Interviewer: The site's most distinctive residue is a lone lysine amid the greasy side chains of a long helix. It belongs to our target, large ribosomal subunit protein uL10 from Thermotogota.

The target sequence is: MLTRVQKETIVRELKDLFQRSPILALFDYKGLSVQKISELRDQIRGLGGVLRVGKNTLLRIAIKEAGFEDTNLLNQISGTNAILYAKEDADPMQVLRAMVKFAKDQPFLVPKAAIFEGQVFIGETVVDLSKLPSREELYAMLCNRLHTPIYKTVYALNGILAKLLYALEAIKTEKEKIE

The starting minibinder, of 64 residues, is: SDSEEKKQEIIAVLNEVAEEAQELIDKLKSEIANGIGDVPQKKKYLIIAQYLFGMARFLLRQLN

Predicted starting complex, target first:
Amino acid sequence: MLTRVQKETIVRELKDLFQRSPILALFDYKGLSVQKISELRDQIRGLGGVLRVGKNTLLRIAIKEAGFEDTNLLNQISGTNAILYAKEDADPMQVLRAMVKFAKDQPFLVPKAAIFEGQVFIGETVVDLSKLPSREELYAMLCNRLHTPIYKTVYALNGILAKLLYALEAIKTEKEKIE
Amino acid sequence: SDSEEKKQEIIAVLNEVAEEAQELIDKLKSEIANGIGDVPQKKKYLIIAQYLFGMARFLLRQLN
Repeated sequence: MLTRVQKETIVRELKDLFQRSPILALFDYKGLSVQKISELRDQIRGLGGVLRVGKNTLLRIAIKEAGFEDTNLLNQISGTNAILYAKEDADPMQVLRAMVKFAKDQPFLVPKAAIFEGQVFIGETVVDLSKLPSREELYAMLCNRLHTPIYKTVYALNGILAKLLYALEAIKTEKEKIE
Repeated sequence: SDSEEKKQEIIAVLNEVAEEAQELIDKLKSEIANGIGDVPQKKKYLIIAQYLFGMARFLLRQLN
């Protein structure tokens, strides 16, 4: 039986996770065996991922307090719910892809939502995010689409991606100087 | 000093990525909500814009 103070502590912890985790995924695990849950926990631990089961009432409070009330995230809190999140220095995409890959073979594991640096993904868009190609491959795809009817959007995306690729290469170069 | 100047340049570029991605996210969400143009394709590009925003923010946190 949780005291009021213990519930308040849990809500603060969950709120911090919703706000600060590089990635946090919400999923339904009803029917998933304890063995399979343990396998998932072990697989993501090496990537900096943490799996945590939460009470629905506490999850709802934390989502509201974290500022996600208007994002349809609350609508996903039904049945059994767990969160999988990445620690602050872990690669968020590796953690997400590991969870989605695990879910392909586990029909009882249903990804419902994800928060990636404040951007909310609901339902199938969680899987779509995990399937995005490498950044260089994405750049090549967008360059080939500049003559399409939606070319202004593609052009803007190309410019943004080129800047990200520049920054990533610059970070890599600076790390190599330190060695 | 050269290393700190390069770090600040990288931070500035990543802030530009986040700002431009956020603007595109807002534009795409509005166009999708109003049914403007090729909505299914805009939804795919929205996911990409959100990914670019998220990557910029994650990298910014790693540099600070």

How do they meet?

Designer: The binder's first helix runs along that target helix, flanking the lysine, K163, with its own E16 and E20. Its second helix reaches across to the target's loops and strands. Every structure and verdict here comes from computation, with no affinity measured. Each round is judged against the parent sequence, the best design so far.

Interviewer: The binder's V13 rests against the target's K163 and Y166. Would the V13L variant bind more weakly or more strongly?

Designer: Probably neither; the predictions are roughly equal. Leucine also reaches the target's A167, but the binder's E9 loses its hydrogen bond to Y166, which may offset that. Valine stays.

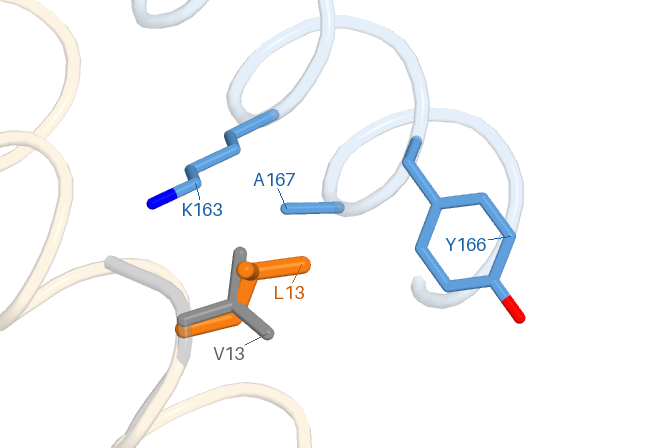
V13L beside the target's K163, Y166 and A167, with the old side chain gray, the new one orange and target residues blue. Throughout, dashed lines are the polar contacts of just the one model drawn; the text follows the consensus of the predictions, so the two can differ.

Interviewer: The binder's F53 lies against the target's Q119. What happens if we go with F53Y?

Designer: Predicted binding is about unchanged. Tyrosine keeps that contact, and its hydroxyl finds no target partner, so we keep phenylalanine.

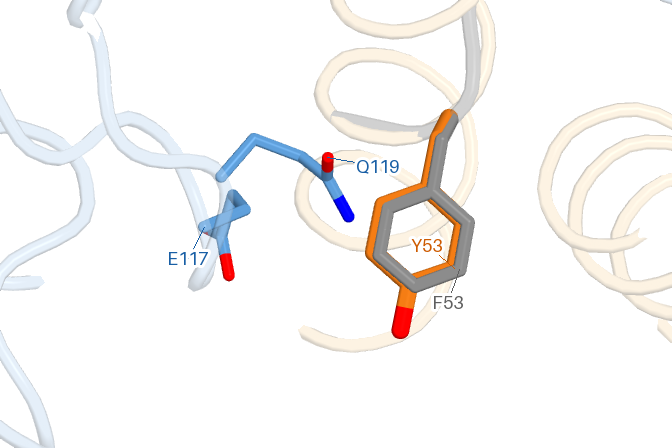
F53Y with the target's E117 and Q119.

Interviewer: K42, on the binder's second helix, only grazes the target's I150. Does K42Y hurt?

Designer: Yes, it hurts predicted binding, so lysine stays. The ring merely brushes the target's T153, and contacts this faint don't explain the loss.

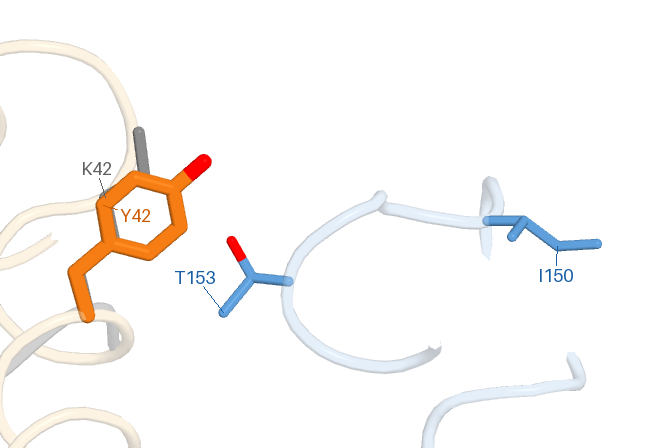
K42Y with the target's I150 and T153.

Interviewer: The binder's G54 just skims the target's F116 and E117. Is G54Q a gain or a loss?

Designer: Seemingly a large loss, and the complex can no longer be modelled with confidence. Glycine probably lets the helix sit close to the target, leaving no room for glutamine. We keep G54.

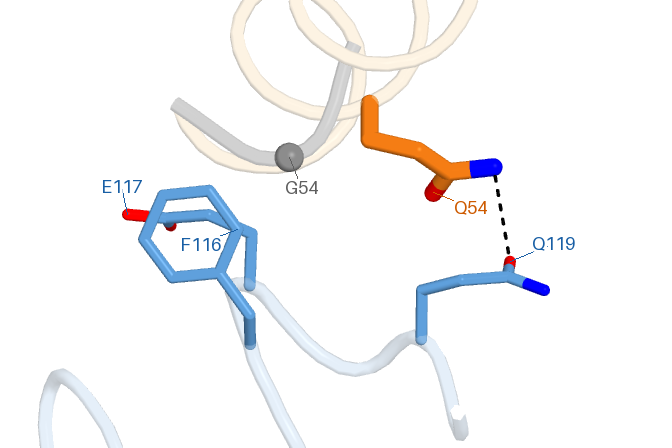
G54Q with the target's F116, E117 and Q119.

Interviewer: The binder's A56 hardly meets the target's L164. What is the impact of A56G?

Designer: Predicted binding strength increases, and G56 enters the parent sequence. The contacts don't say why: glycine is just as marginal against L164, and the binder's Y51 slips off the target's F116. Glycine usually destabilizes helices, so I wouldn't generalize from this.

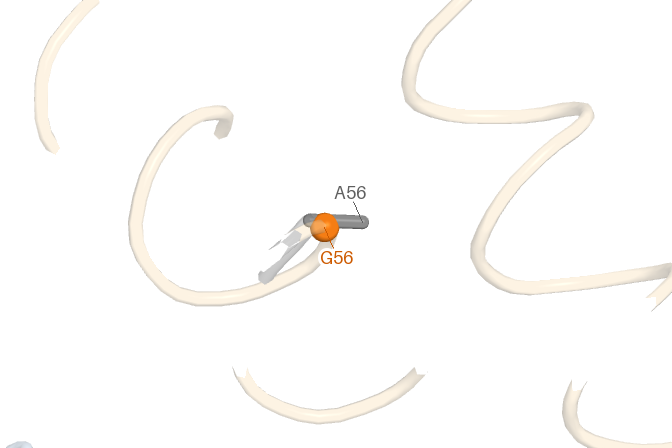
A56G, with no target residue close enough to be drawn.

Interviewer: The binder's I47 sits against the target's T125, D128, L129 and L132. Its R61 forms a salt bridge with E117 and a hydrogen bond to the backbone of R20. Making I47L and R61Y together would impair recognition. True?

Designer: True, predicted recognition is badly impaired, and both swaps are dropped. Leucine trades T125 for the target's F121. Tyrosine leans on E117 but makes neither of arginine's polar links, and the binder's Y51 loses a hydrogen bond to the target's R135. Losing arginine is a plausible cause, though this round can't separate the swaps.

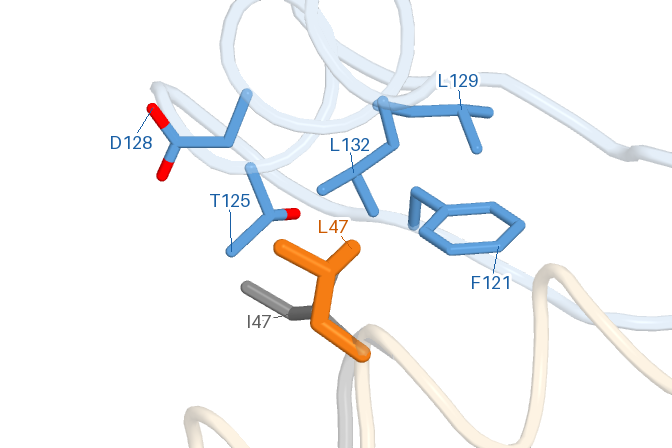
I47L with the target's F121, T125, D128, L129 and L132.

Interviewer: L24, on the binder's first helix, touches the target's L157. Would L24E bind more weakly or more strongly?

Designer: More strongly, the prediction says, so we carry it forward. Glutamate touches both A156 and L157; its carbon stem can presumably cover them while the charge stays in water. Some peripheral contacts go, but the binder's Y51 gains packing and a backbone hydrogen bond at the target's P133. The benefit may lie in that resettling.

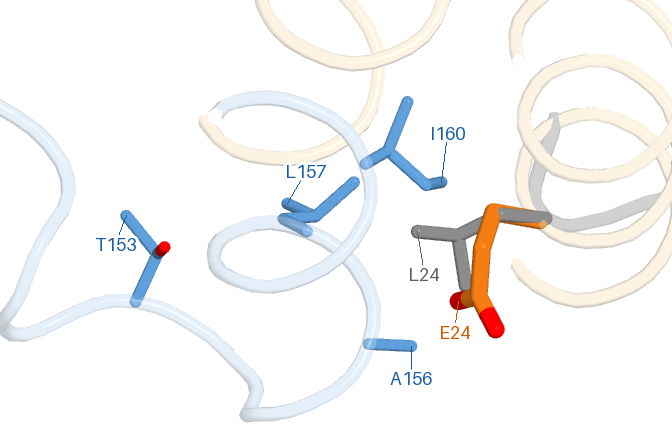
L24E with the target's T153, A156, L157 and I160.

Interviewer: The binder's L59 contacts the target's L168, and its Q62 hydrogen bonds to the backbone of E88. What happens with L59K plus Q62N?

Designer: Predicted binding gets much weaker, and we keep neither. Lysine still meets L168 but brings a charge to a greasy spot, while the shorter asparagine loses hold of the target. The binder's Y51 also lets go of P133. Either swap could be responsible.

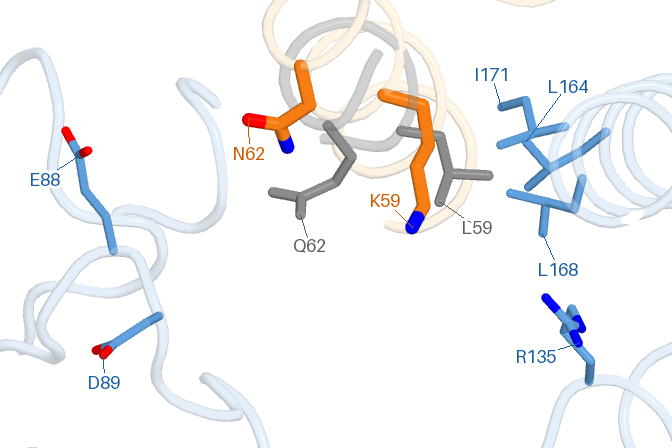
L59K and Q62N with the target's E88, D89, R135, L164, L168 and I171.

Interviewer: So the binder still has L59 against L168. Does L59Y hurt?

Designer: No, modelled binding is essentially unchanged. Tyrosine keeps L168 and adds the target's R135 and I171, but the binder's L63 loses I171. That looks like contact redistributed between neighbors. Leucine stays.

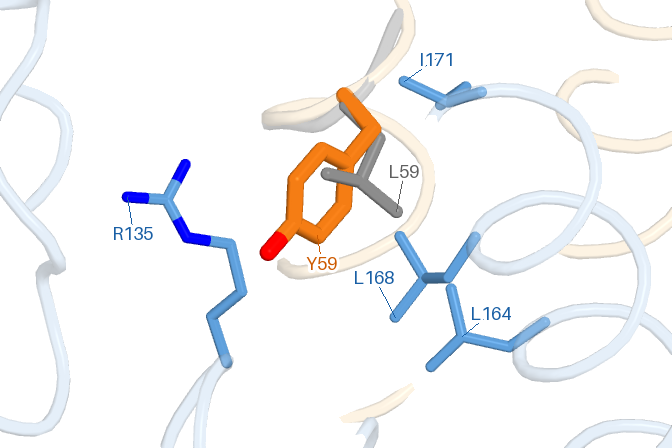
L59Y with the target's R135, L164, L168 and I171.

Interviewer: The binder's Y45 covers the target's T153, V154 and L157. Would you call Y45F a gain or a loss?

Designer: Seemingly a wash in the predictions. Phenylalanine covers the same residues, suggesting that the hydroxyl contributes little. The parent sequence stands.

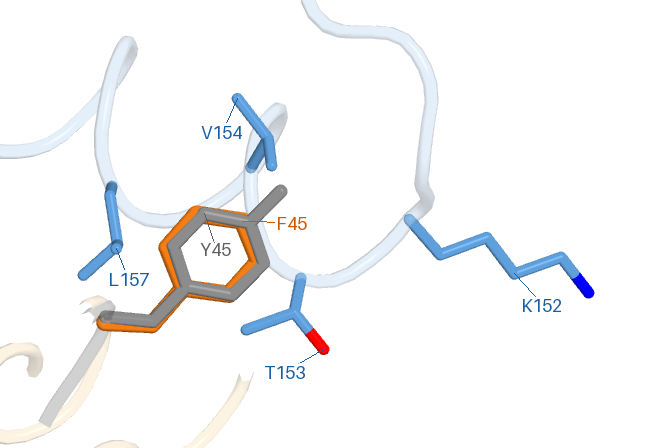
Y45F with the target's K152, T153, V154 and L157.

Interviewer: The binder's A21 touches the target's I160, and its I47 now rests on T125 and D128. What is the impact of A21K with I47M?

Designer: Computed binding strength decreases, so both are discarded. Lysine keeps I160, while methionine shifts to the target's F121 and L132. Nearby, the binder's V17 loses contact with the target's L164. Crowding by lysine or a poorer fit for methionine could each account for it.

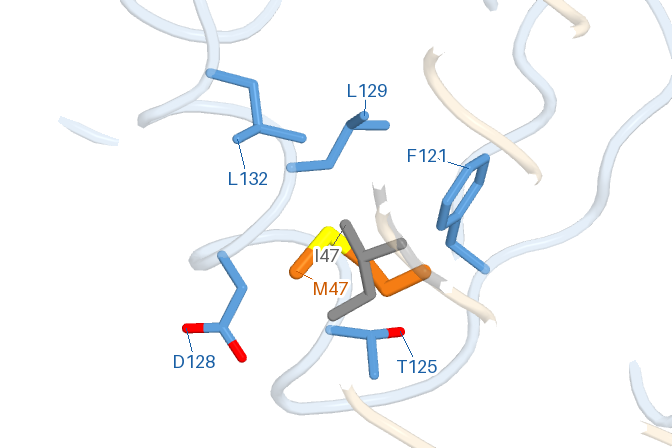
I47M with the target's F121, T125, D128, L129 and L132.

Interviewer: Take the binder's I47 alone, still against T125 and D128. I47K would impair recognition. True?

Designer: True, the predicted loss is severe, with no dependable placement of the binder. One might expect lysine to pair with D128, but the target's F121, L129 and L132 make this neighborhood largely hydrophobic, and burying a charge there is probably costly. Isoleucine stays.

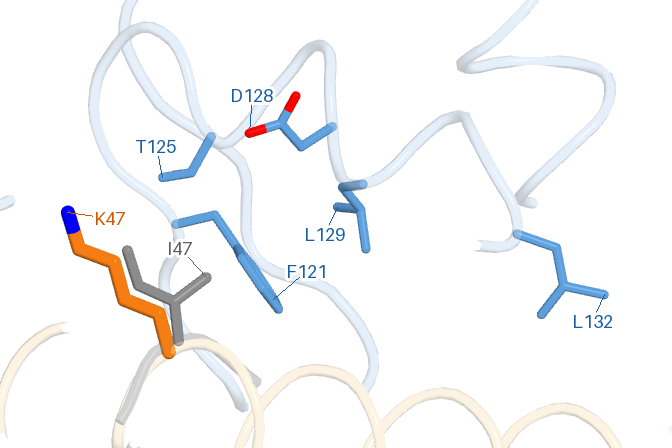
I47K with the target's F121, T125, D128, L129 and L132.

Interviewer: Near the binder's N-terminus, K6 lies against the target's E174. Would K6Y bind more weakly or more strongly?

Designer: Probably neither; it is predicted to be about equal. Tyrosine adds the target's A170, and the binder's S3 gains a hydrogen bond to E174. Contacts at this edge seem to count for little, and we keep lysine.

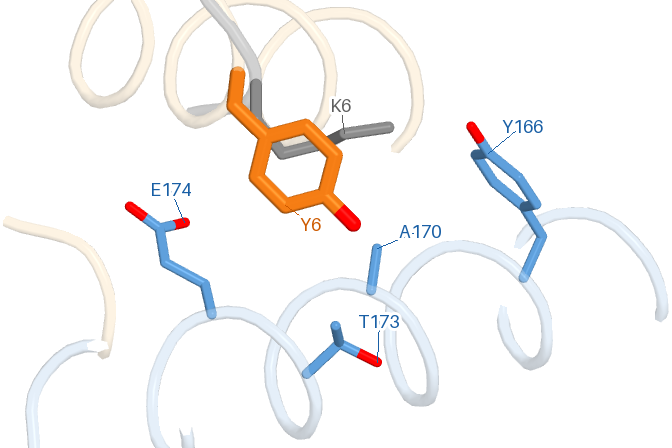
K6Y with the target's Y166, A170, T173 and E174.

Interviewer: The binder's V17 nestles among the target's I160, K163 and L164. What happens with V17E?

Designer: Predicted binding becomes far weaker. Glutamate forms a salt bridge with K163, but the binder's E16 loses its own, and position 17 gives up I160 and L164. The swap apparently sacrifices hydrophobic packing just to change the lysine's partner. Valine stays.

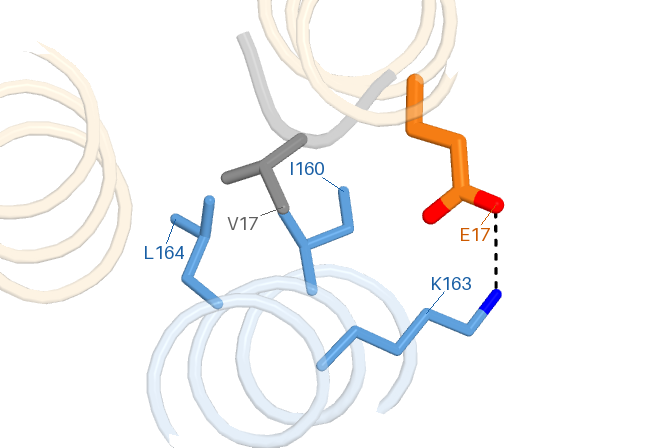
V17E with the target's I160, K163 and L164.

Interviewer: The binder's I11 has no lasting contact with the target, and its Y45 covers T153, V154 and L157. Does I11K with Y45E hurt?

Designer: No, the pair helps predicted binding, and both join the parent sequence. K11 stays clear of the target, while E45 keeps V154 and L157 and loses T153. The contacts don't explain the gain, and neither swap can take the credit alone. Evidently position 45 can do without a ring.

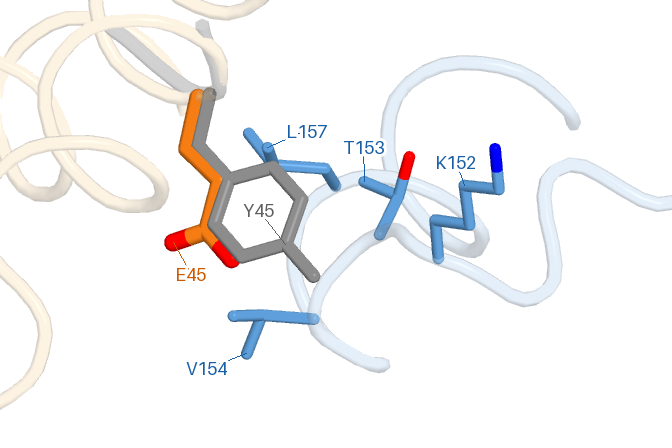
Y45E with the target's K152, T153, V154 and L157.

Interviewer: Back at the binder's V17, among I160, K163 and L164, is V17L a gain or a loss?

Designer: Seemingly neither, as modelled. Leucine holds all three contacts. The binder's E16 again loses its salt bridge, without a net penalty, which suggests glutamate's trouble here was putting charge in place of hydrophobic packing. We keep valine.

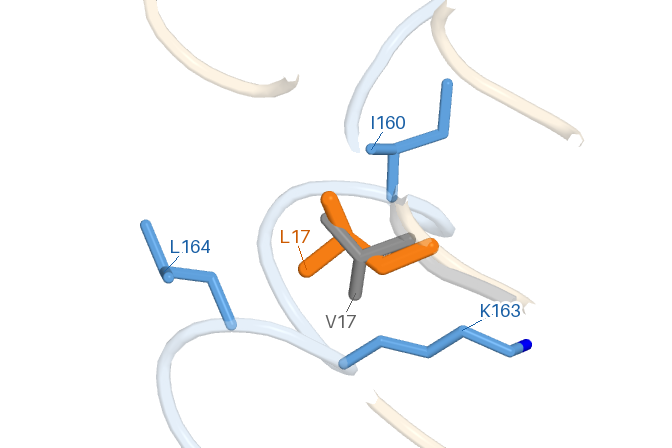
V17L with the target's I160, K163 and L164.

Interviewer: The binder's E45 touches the target's V154 and L157, and its F58 sits among P22, A90, P92 and E117. What is the impact of E45M with F58W?

Designer: Predicted binding strength is largely unaffected, so neither is adopted. Methionine retains only V154. Tryptophan keeps phenylalanine's contacts, adds the target's D91 and R135, and hydrogen bonds to the backbones of E88 and A90. The swaps might cancel, or each might matter little.

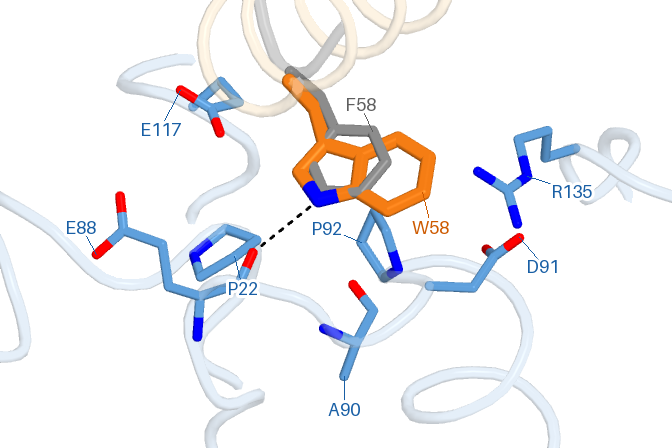
F58W with the target's P22, E88, A90, D91, P92, E117 and R135.

Interviewer: Which design comes out best overall?

Designer: The one carrying I11K, L24E, Y45E and A56G. It is predicted to bind far better than the start, with a confidently modelled interface.

Its sequence is: SDSEEKKQEIKAVLNEVAEEAQEEIDKLKSEIANGIGDVPQKKKELIIAQYLFGMGRFLLRQLN

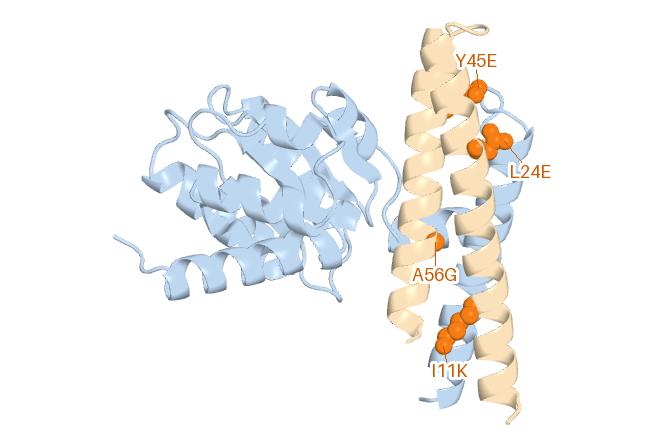
The whole final complex, with the target pale blue, the binder pale orange and side chains that differ from the start as orange spheres.

Interviewer: What does this target want from a binder?

Designer: The predictions favor a hydrophobic stripe along the target's long helix, from L157 to I171, supplied by binder positions including 10, 13, 14, 17, 48, 52, 55 and 59. Valine or leucine suits 13 and 17, and leucine or tyrosine suits 59. The target's K163 is met from the side by the binder's E16 and E20.

Across the rest of the site, they favor isoleucine at binder position 47 and glycine at 54 and 56. The best model also has the binder's Y51 against the target's M93, L129, L132 and P133, and an aromatic ring at 58 between P22 and P92. Its R61 and Q62 supply polar links that seem worth preserving, though each was only changed alongside another swap. Toward the rim, glutamate is favored at 24 and fits at 45, with lysine at 11.

The predictions argue against charge at binder positions 17 and 47, even with an opposite charge nearby, against glutamine's bulk at 54, and against tyrosine at 42. Larger side chains that add contacts, as at 6, 13 and 59, bring no predicted gain on that account alone.